# Side-chain swaps in a minibinder for a Streptomyces DUF3558 protein

The target was a DUF3558 domain-containing protein from Streptomyces.

Target sequence: MQITSSAQPKQHWKVPVAALALFTLASGITACSTASNGETKEYKVPSSLCGTPVSGELLSPFLPPGGSVSSKTDGAAAAGIKRCEITVDEKPALTATTEWREKGERPSDVALDHQRMDMTDHESTGTYLFSGTGAVGRVDGCKNPAFKGDLFTVVETHVDSDDKAAMKKLITAYTEATRNTDNCGAR

Starting binder sequence: PGLDPNSPEYDARLRRYFKIYLKQLLKNNPGITPEEIDENKFKYYKEFKEKYGDQVATESDEELEKLFQ

In silico complex, binder last:
Amino acid sequence: MQITSSAQPKQHWKVPVAALALFTLASGITACSTASNGETKEYKVPSSLCGTPVSGELLSPFLPPGGSVSSKTDGAAAAGIKRCEITVDEKPALTATTEWREKGERPSDVALDHQRMDMTDHESTGTYLFSGTGAVGRVDGCKNPAFKGDLFTVVETHVDSDDKAAMKKLITAYTEATRNTDNCGAR
Amino acid sequence: PGLDPNSPEYDARLRRYFKIYLKQLLKNNPGITPEEIDENKFKYYKEFKEKYGDQVATESDEELEKLFQ
């Protein structure tokens, strides 16, 4: 029964092309015929990263066009890692991470573990290390009795970007907002 | 058979062997401090990639481990 056991079972429903592409075309039918510079964001850009407030204006350059957005938390809380993953049209778009590291680690040490941080084309201020596609910040002054080292923020986008200035603004805002979370603890 | 230089697998492998290289550099060069490394890590990474990038793309873990002993 190899002929009938293809990846699609015997349900021969003639479903039109992928709804995601048609959804963007349906909501912007005229946009496809106007030679626009690309698809628009038909979703509301979030104003938080899994509960940590960050303005949507800062996030928008690092999110793709699409019809829907969602976020979920992930991580290894016992290891001091919390991850916020934003998806657009069910595809990973941006990840924001906080992680506790041993005392003495620097943003460049953290960056080596994150592939969207470009180690050859980035800028550093000491507290922040940022490229167009990723950044790391140190959250100064955090005291959490569960962890002995320092808390770091990481942002990584799947959008191809060379805008280091916009990424600097984003990592700075995310790092400042993270200082106000329970994860940071006493300051 | 080499890794694609634009692949995430190659990038991850470069970063892994760069960390090993830095430990060896500090061990073998008492005049270099961890602070010197940290202040110049971008420069050291560029130099590492220029010198070893092709070998990291093509050599086995066993060969690379011998190289950075």
């Amino acid at each position: 029964m190899q002929i009938t056991s293809s990846a699609q079972p015997k349900q021969h429903w003639k479903v039109p092309v992928a709804a995601l592409a048609l959804f963007t075309l349906a909501s912007g039918i005229t946009a496809c015929s106007t030679a626009s510079n690309g698809e628009t964001k038909e979703y509301k850009v979030p104003s938080s990263l899994c509960g940590t407030p960050v303005s949507g204006e800062l996030l928008s350059p690092f999110l793709p066009p699409g019809g829907s957005v969602s976020s979920k938390t992930d991580g290894a809380a016992a290891a001091g890692i919390k991850r916020c993953e934003i998806t657009v049209d069910e595809k990973p778009a941006l990840t924001a991470t906080t992680e506790w590291r041993e005392k003495g680690e620097r943003p460049s040490d953290v960056a080596l573990d994150h592939q969207r941080m470009d180690m050859t084309d980035h800028e550093s201020t000491g507290t922040y290390l940022f490229s167009g596609t990723g950044a790391v910040g140190r959250v100064d002054g955090c005291k959490n009795p569960a962890f002995k080292g320092d808390l770091f923020t990481v942002v990584e986008t799947h959008v191809d970007s060379d805008d280091k200035a916009a990424m600097k603004k984003l990592i700075t805002a995310y790092t400042e907002a993270t200082r106000n979370t329970d994860n940071c603890g006493a300051r | 058979p080499g890794l694609d230089p634009n692949s995430p697998e190659y990038d991850a492998r470069l970063r892994r062997y760069f960390k090993i290289y830095l430990k060896q550099l500090l061990k073998n060069n008492p005049g270099i401090t961890p602070e010197e490394i940290d202040e110049n890590k971008f420069k050291y990474y560029k130099e590492f990639k220029e010198k070893y990038g092709d070998q990291v793309a093509t050599e086995s873990d066993e060969e690379l481990e011998k190289l950075f002993q």

All structures here were computer models of the target with a binder, and the binding outcomes were predictions drawn from them, not measurements.

## The face around Leu112 and Met119

When Asp11 to Glu and Lys41 to Leu were introduced into the starting binder, predicted binding improved greatly. In the binder's second helix, Lys41 had hydrogen-bonded to the target's Ser108 and formed a salt bridge with Asp109. Leu41 gave up both bonds and, as the pose shifted, packed against the target's Ser108, Met119 and His122. In the first helix, Asp11 had grazed the target's Gln115, while Glu11 made no lasting contact in this model. Covering a partly nonpolar patch may have been worth more than an exposed salt bridge, though the swaps were not tested separately. This design became the parent, the best so far and the base for further swaps.

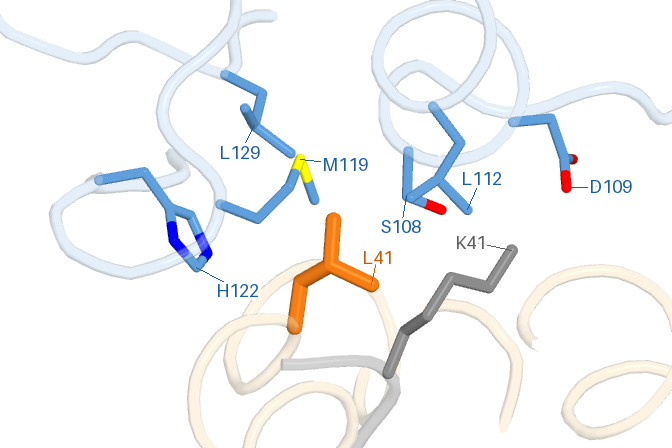
Lys41 to Leu near the target's Ser108, Asp109, Met119 and His122, with the old side chain gray, the new one orange and target residues blue. Only one of the repeated predictions is pictured each time, with dashes for its possible hydrogen bonds; the text counts only contacts that most of the models share.

For the design with Phe18 to Leu and Lys46 to Leu, the models pointed to stronger binding than the parent's. Position 18, in the first helix, rested on the target's Leu112 before and after, and position 46, in the second, had no steady contact either way. Elsewhere, the binder's Leu41 now reached Leu112, and its Asp38 gained a backbone hydrogen bond to the target's His122. A smaller residue at 18 may have let the helices settle more closely. Both swaps were carried forward.

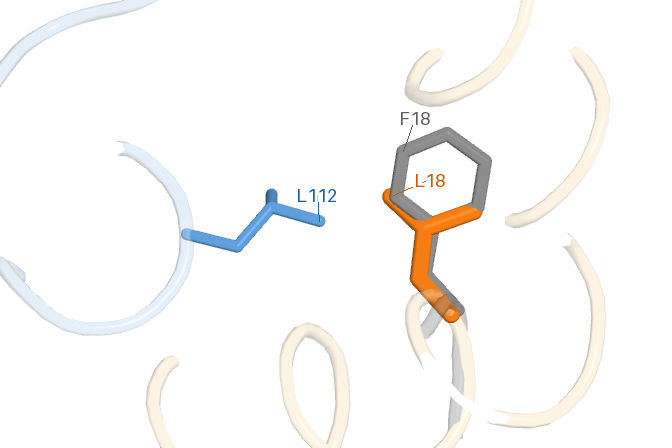
Phe18 to Leu beside the target's Leu112.

In the modelling, Ala12 to Gln with Ile37 to Val appeared to be neutral. Both residues at binder position 12 only brushed the target's Gln115. Ile37 had lightly touched the target's Ser108, and Val37 did the same while also grazing Arg106. Such marginal contacts probably left little to gain or lose, and the parent stayed.

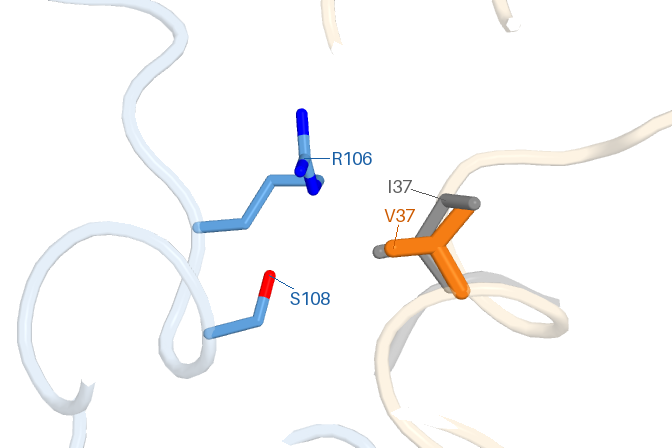
Ile37 to Val near the target's Arg106 and Ser108.

Set against the parent, the design with Ala12 to Pro and Leu41 to Gln was predicted to bind far more weakly. No reliable complex emerged, so its contacts could not be read. The parent's Leu41 had nestled among the target's Ser108, Leu112, Met119 and His122, where a polar amide would be costly to bury. Proline, which lacks a backbone NH, could also have disturbed the first helix. Either swap might have caused the loss.

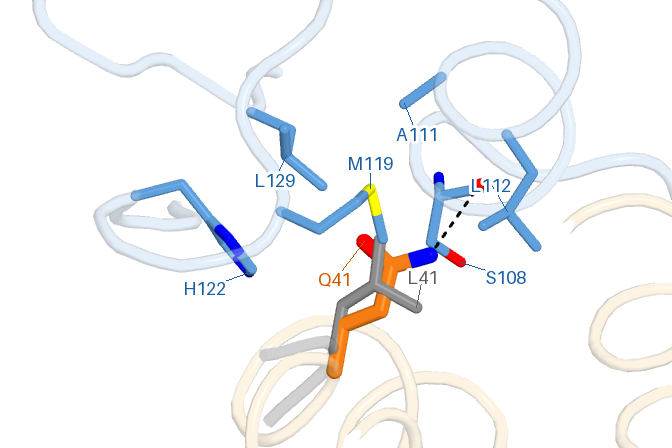
Leu41 to Gln among the target's Ser108, Leu112, Met119 and His122.

With Glu11 to Thr and Leu18 to Ile included, the binder was expected to underperform the parent. By now the parent's Glu11 lay against the target's Gln115, as did Thr11, and Ile18 kept the contact with Leu112. The contacts therefore did not explain the decline. Threonine and isoleucine both branch at the beta carbon, which may have suited the first helix less well.

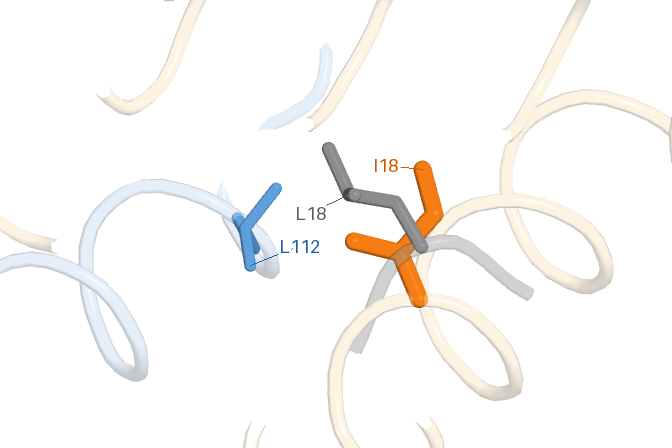
Leu18 to Ile beside the target's Leu112.

## The target's backbone from Ala111 to His122

When Arg15 to Val and Phe42 to Leu entered the parent, predicted binding fell sharply. From the first helix, Arg15 had hydrogen-bonded to the backbone of the target's His114 and Met117 while lying against Leu112, Gln115 and Met119. Val15 kept only Leu112. In the second helix, Phe42 had covered the target's Met119 and Thr120, whereas Leu42 met only Thr120, and the binder's Leu41 lost Met119 too. Valine's inability to reach or bond with the target's backbone was a likely cause, though the second swap may have contributed.

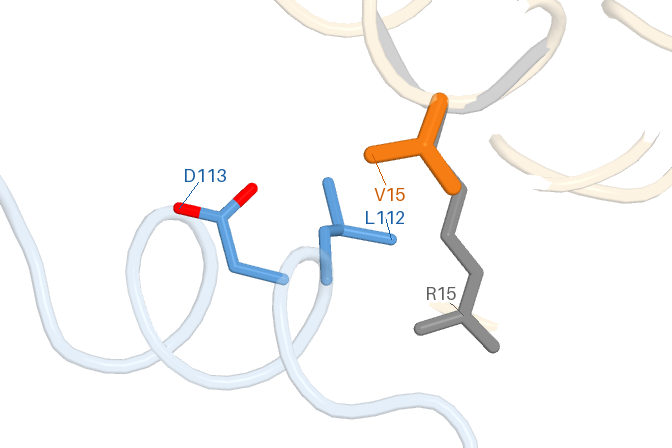
Arg15 to Val near the target's Leu112 and Asp113, with the old binder laid onto the new pose.

For the design with Arg15 to Lys and Leu41 to Ser, the expectation was much weaker binding than the parent's. The model could not place this binder with confidence. Lysine kept the positive charge but lacked arginine's broad guanidinium group, which can bond to several carbonyls at once. Serine was small and polar where leucine had filled a patch on the target. With both changed, the design could not show whether lysine alone would have served.

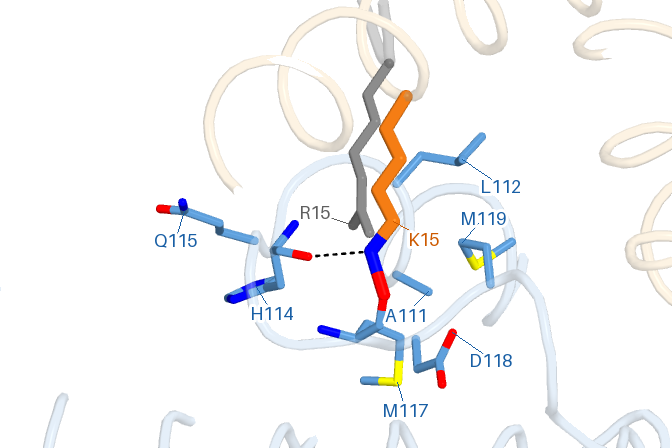
Arg15 to Lys near the target's Leu112, His114, Gln115, Met117 and Met119.

By the calculations, Pro8 to Gln with Arg15 to Thr appeared to compromise binding. The backbone of Pro8, in the first helix, had hydrogen-bonded to the target's Gln115, but Gln8 made no stable contact. Thr15 touched only Leu112, its hydroxyl apparently too close to the helix to replace arginine's bonds. The binder's Asp38 also lost a hydrogen bond to the backbone of the target's Ser108. The parent was retained.

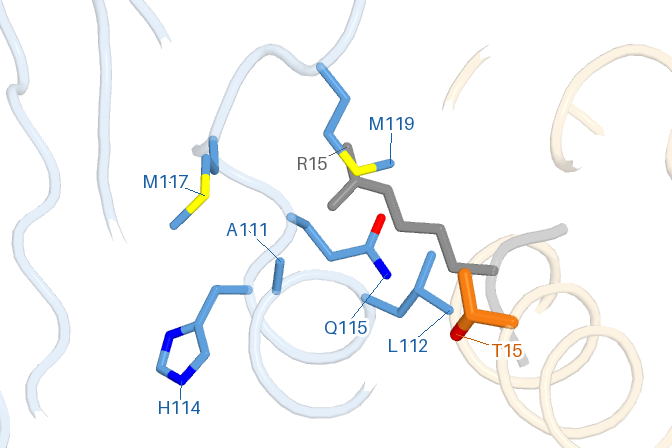
Arg15 to Thr near the target's Leu112, His114, Gln115 and Met117.

Compared with the parent, the design with Leu14 to Phe and Phe42 to Ser was predicted to bind more tightly. Position 14, in the first helix, had no steady target contact with either residue. Where Phe42 had simply leaned on the target's Met119 and Thr120, Ser42 hydrogen-bonded to the backbone of Met119, Asp121 and His122, made further bonds with His122, and packed against Thr120 and His122. The binder's Leu41 now reached the target's Leu129, and its Leu46 met Thr120, although Arg15 lost touch with Met119.

A small hydroxyl side chain plausibly let this loop come close and satisfied its exposed backbone, which a ring could not do. Phe14 might also have helped through the binder's own packing. Both swaps passed into the new parent.

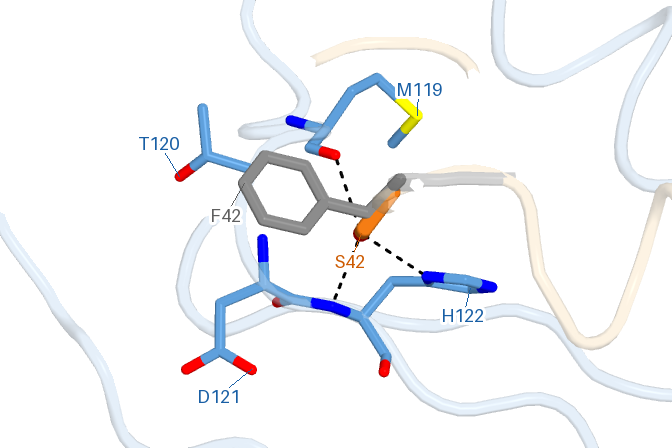
Phe42 to Ser against the target's Met119, Thr120, Asp121 and His122.

## Positions near Ser108 and Gln115

With Pro5 to Ile and Ile37 to Val in place, the binder was expected to track the parent closely. Position 5, in a loop before the first helix, formed no regular contact with the target before or after. Val37, like Ile37, only skimmed the target's Ser108, so the missing methyl group probably mattered little. Neither swap was kept.

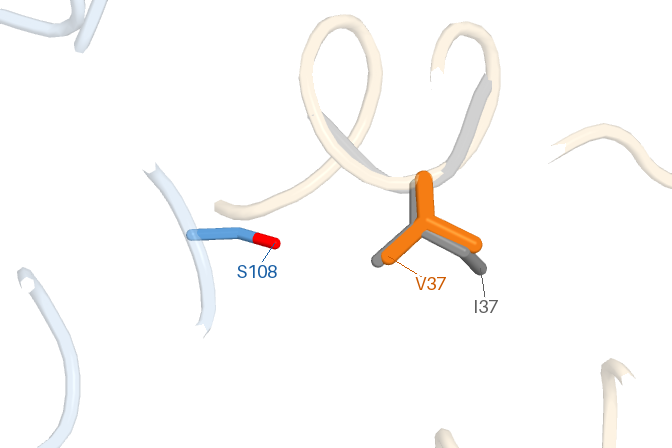
Ile37 to Val near the target's Ser108.

When Ala12 to Gln and Glu50 to Ala were introduced, predicted binding held steady. The longer Gln12 still only grazed the target's Gln115. Position 50, in the second helix, had no persistent contact with or without its charge, which fitted the lack of an effect.

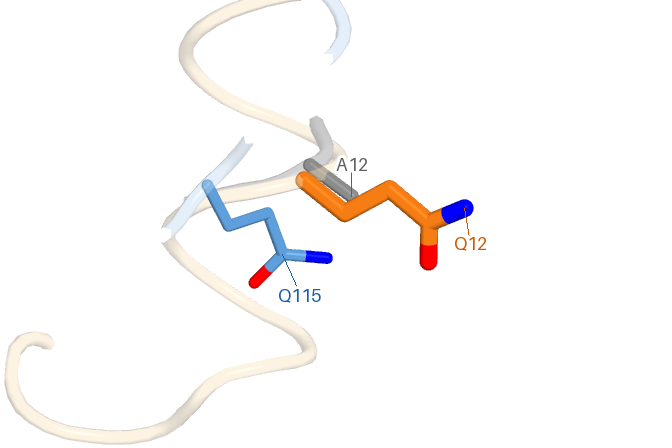
Ala12 to Gln near the target's Gln115.

For the design with Ala12 to Gln and Glu36 to Ser, computed binding was on par with the parent's. Gln12 again brushed the target's Gln115, and neither residue at 36, in the second helix, engaged the target steadily. The binder's neighbouring Glu35 lost its salt bridge to the target's Arg106, suggesting that this pairing was dispensable. The parent stayed.

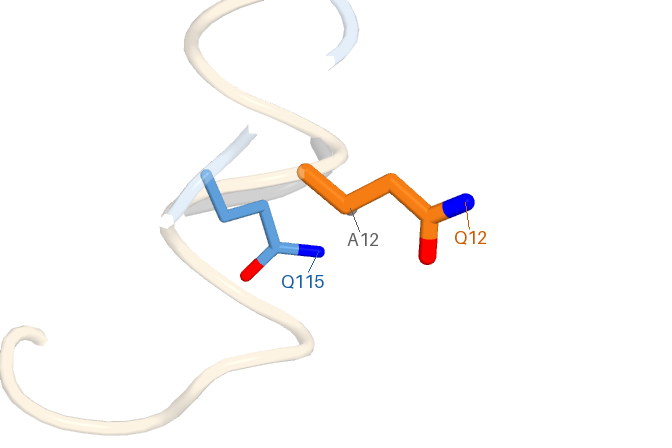
Ala12 to Gln beside the target's Gln115.

## Contacts around Met119, Arg106 and Gln115

According to the models, Leu41 to His with Tyr45 to Arg appeared to compromise binding severely. No trustworthy docked arrangement was found. In the parent, Leu41 had fitted among the target's Ser108, Leu112, Met119, His122 and Leu129, and Tyr45, a helical turn along, had covered Met119 and Thr120. A polar ring and a charged side chain probably suited these surfaces poorly, though their shares of the loss were unknown.

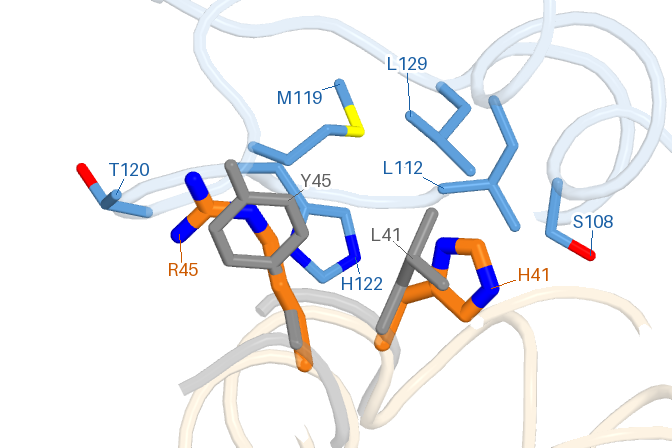
Leu41 to His and Tyr45 to Arg near the target's Leu112, Met119, Thr120, His122 and Leu129, with the variant laid onto the earlier design's pose.

Next to the parent, the design with Glu11 to Asp and Pro34 to Glu was predicted to bind far more weakly. Asp11 hydrogen-bonded to the target's Gln115 where Glu11 had packed, and Glu34 lay against Arg106 as Pro34 had, without forming a salt bridge. However, the binder's Glu35 lost both its packing and its salt bridge with Arg106, and Leu41 came away from the target's Leu112. Proline may have been holding the start of the second helix in position. Whatever the cause, the new hydrogen bond did not compensate.

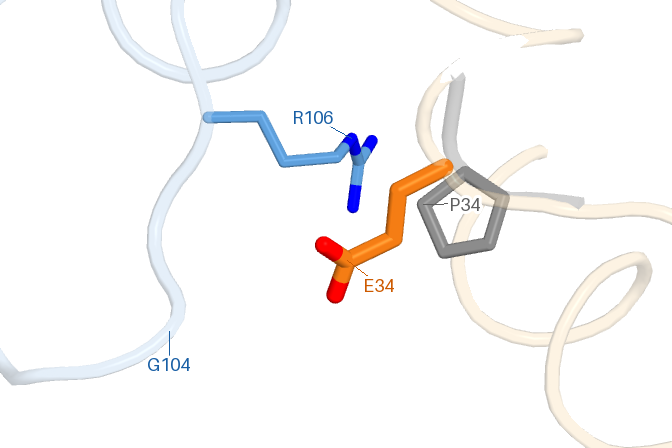
Pro34 to Glu near the target's Gly104 and Arg106.

With Pro8 to Tyr and Arg15 to Phe included, the binder was expected to fall far short of the parent. Its position on the target could not be modelled reliably. The parent's Pro8 had only a glancing contact with the target's Gln115, but Arg15 had bonded to the backbone of Ala111, His114 and Met117. Phenylalanine offered bulk without any side-chain hydrogen-bond donor, making it the likelier culprit.

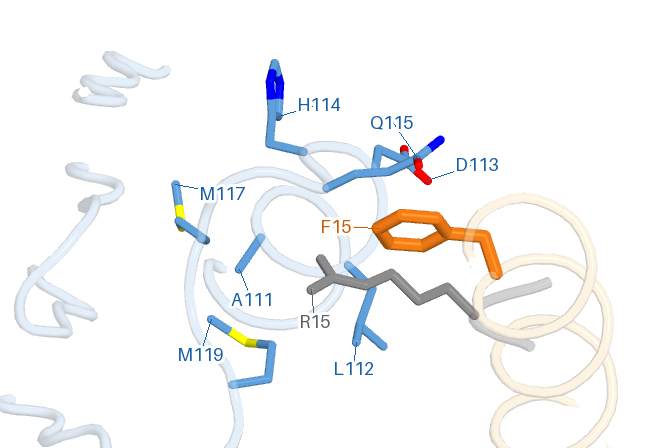
Arg15 to Phe near the target's Ala111, Leu112, His114 and Met117, with the variant laid onto the earlier design's pose.

When Pro8 to Leu and Pro34 to Val were introduced, predicted binding declined. Leu8 skimmed the target's Gln115 and Arg116, Val34 stayed against Arg106, and the binder's Ala12 gained packing on Gln115. Meanwhile, its Glu35 stopped packing on Arg106 and its Leu41 lost the target's Leu129. Removing rigid prolines near the starts of both helices may have loosened the fit, and neither swap was kept.

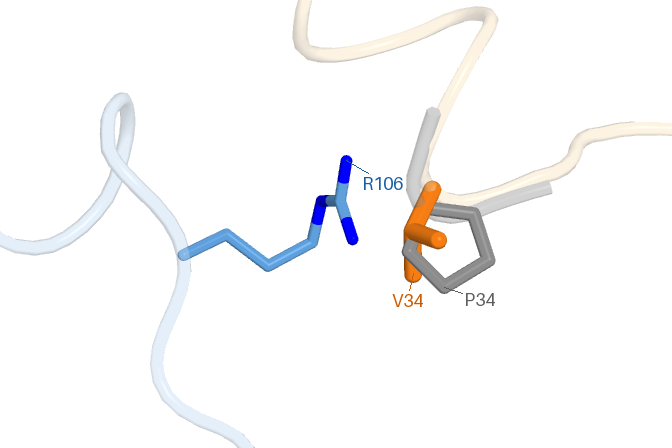
Pro34 to Val beside the target's Arg106.

## What this target wants from a binder

The best design overall was the parent formed by Leu14 to Phe and Phe42 to Ser, which also carried Asp11 to Glu, Lys41 to Leu, Phe18 to Leu and Lys46 to Leu. It was predicted to bind far better than the starting binder, with a confidently modelled interface.

Final binder sequence: PGLDPNSPEYEARFRRYLKIYLKQLLKNNPGITPEEIDENLSKYYLEFKEKYGDQVATESDEELEKLFQ

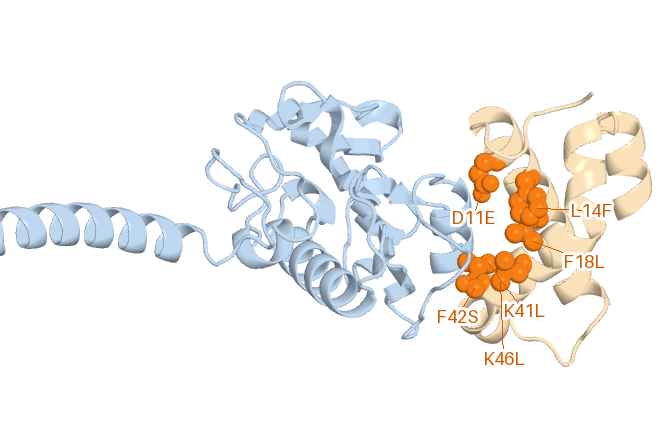
The whole final complex, with the target pale blue, the binder pale orange and side chains that differ from the start as orange spheres.

Since all swaps came in pairs, the preferences at single positions remained inferences. The predictions favored arginine at binder position 15 to bond with the backbone of the target's Ala111, His114 and Met117, leucine at 41 to fill the patch around Leu112, Met119 and Leu129, and a small polar serine at 42 to bond with the loop from Met119 to His122.

Around these, the binder's Leu18 covered the target's Leu112, Tyr45 and Leu46 lay against Thr120, and Glu11 rested on Gln115. Its Lys19 paired with the target's Asp113, and Asp38 with Arg106, though neither was varied. Positions 5, 36, 37 and 50 tolerated the swaps tried, as did 12 with glutamine.

The predictions argued against replacing the binder's Arg15, putting polar or charged residues at 41, removing the prolines at 8 and 34, or adding one at 12. Overall, they favored a snug nonpolar contact flanked by hydrogen bonds to the target's backbone.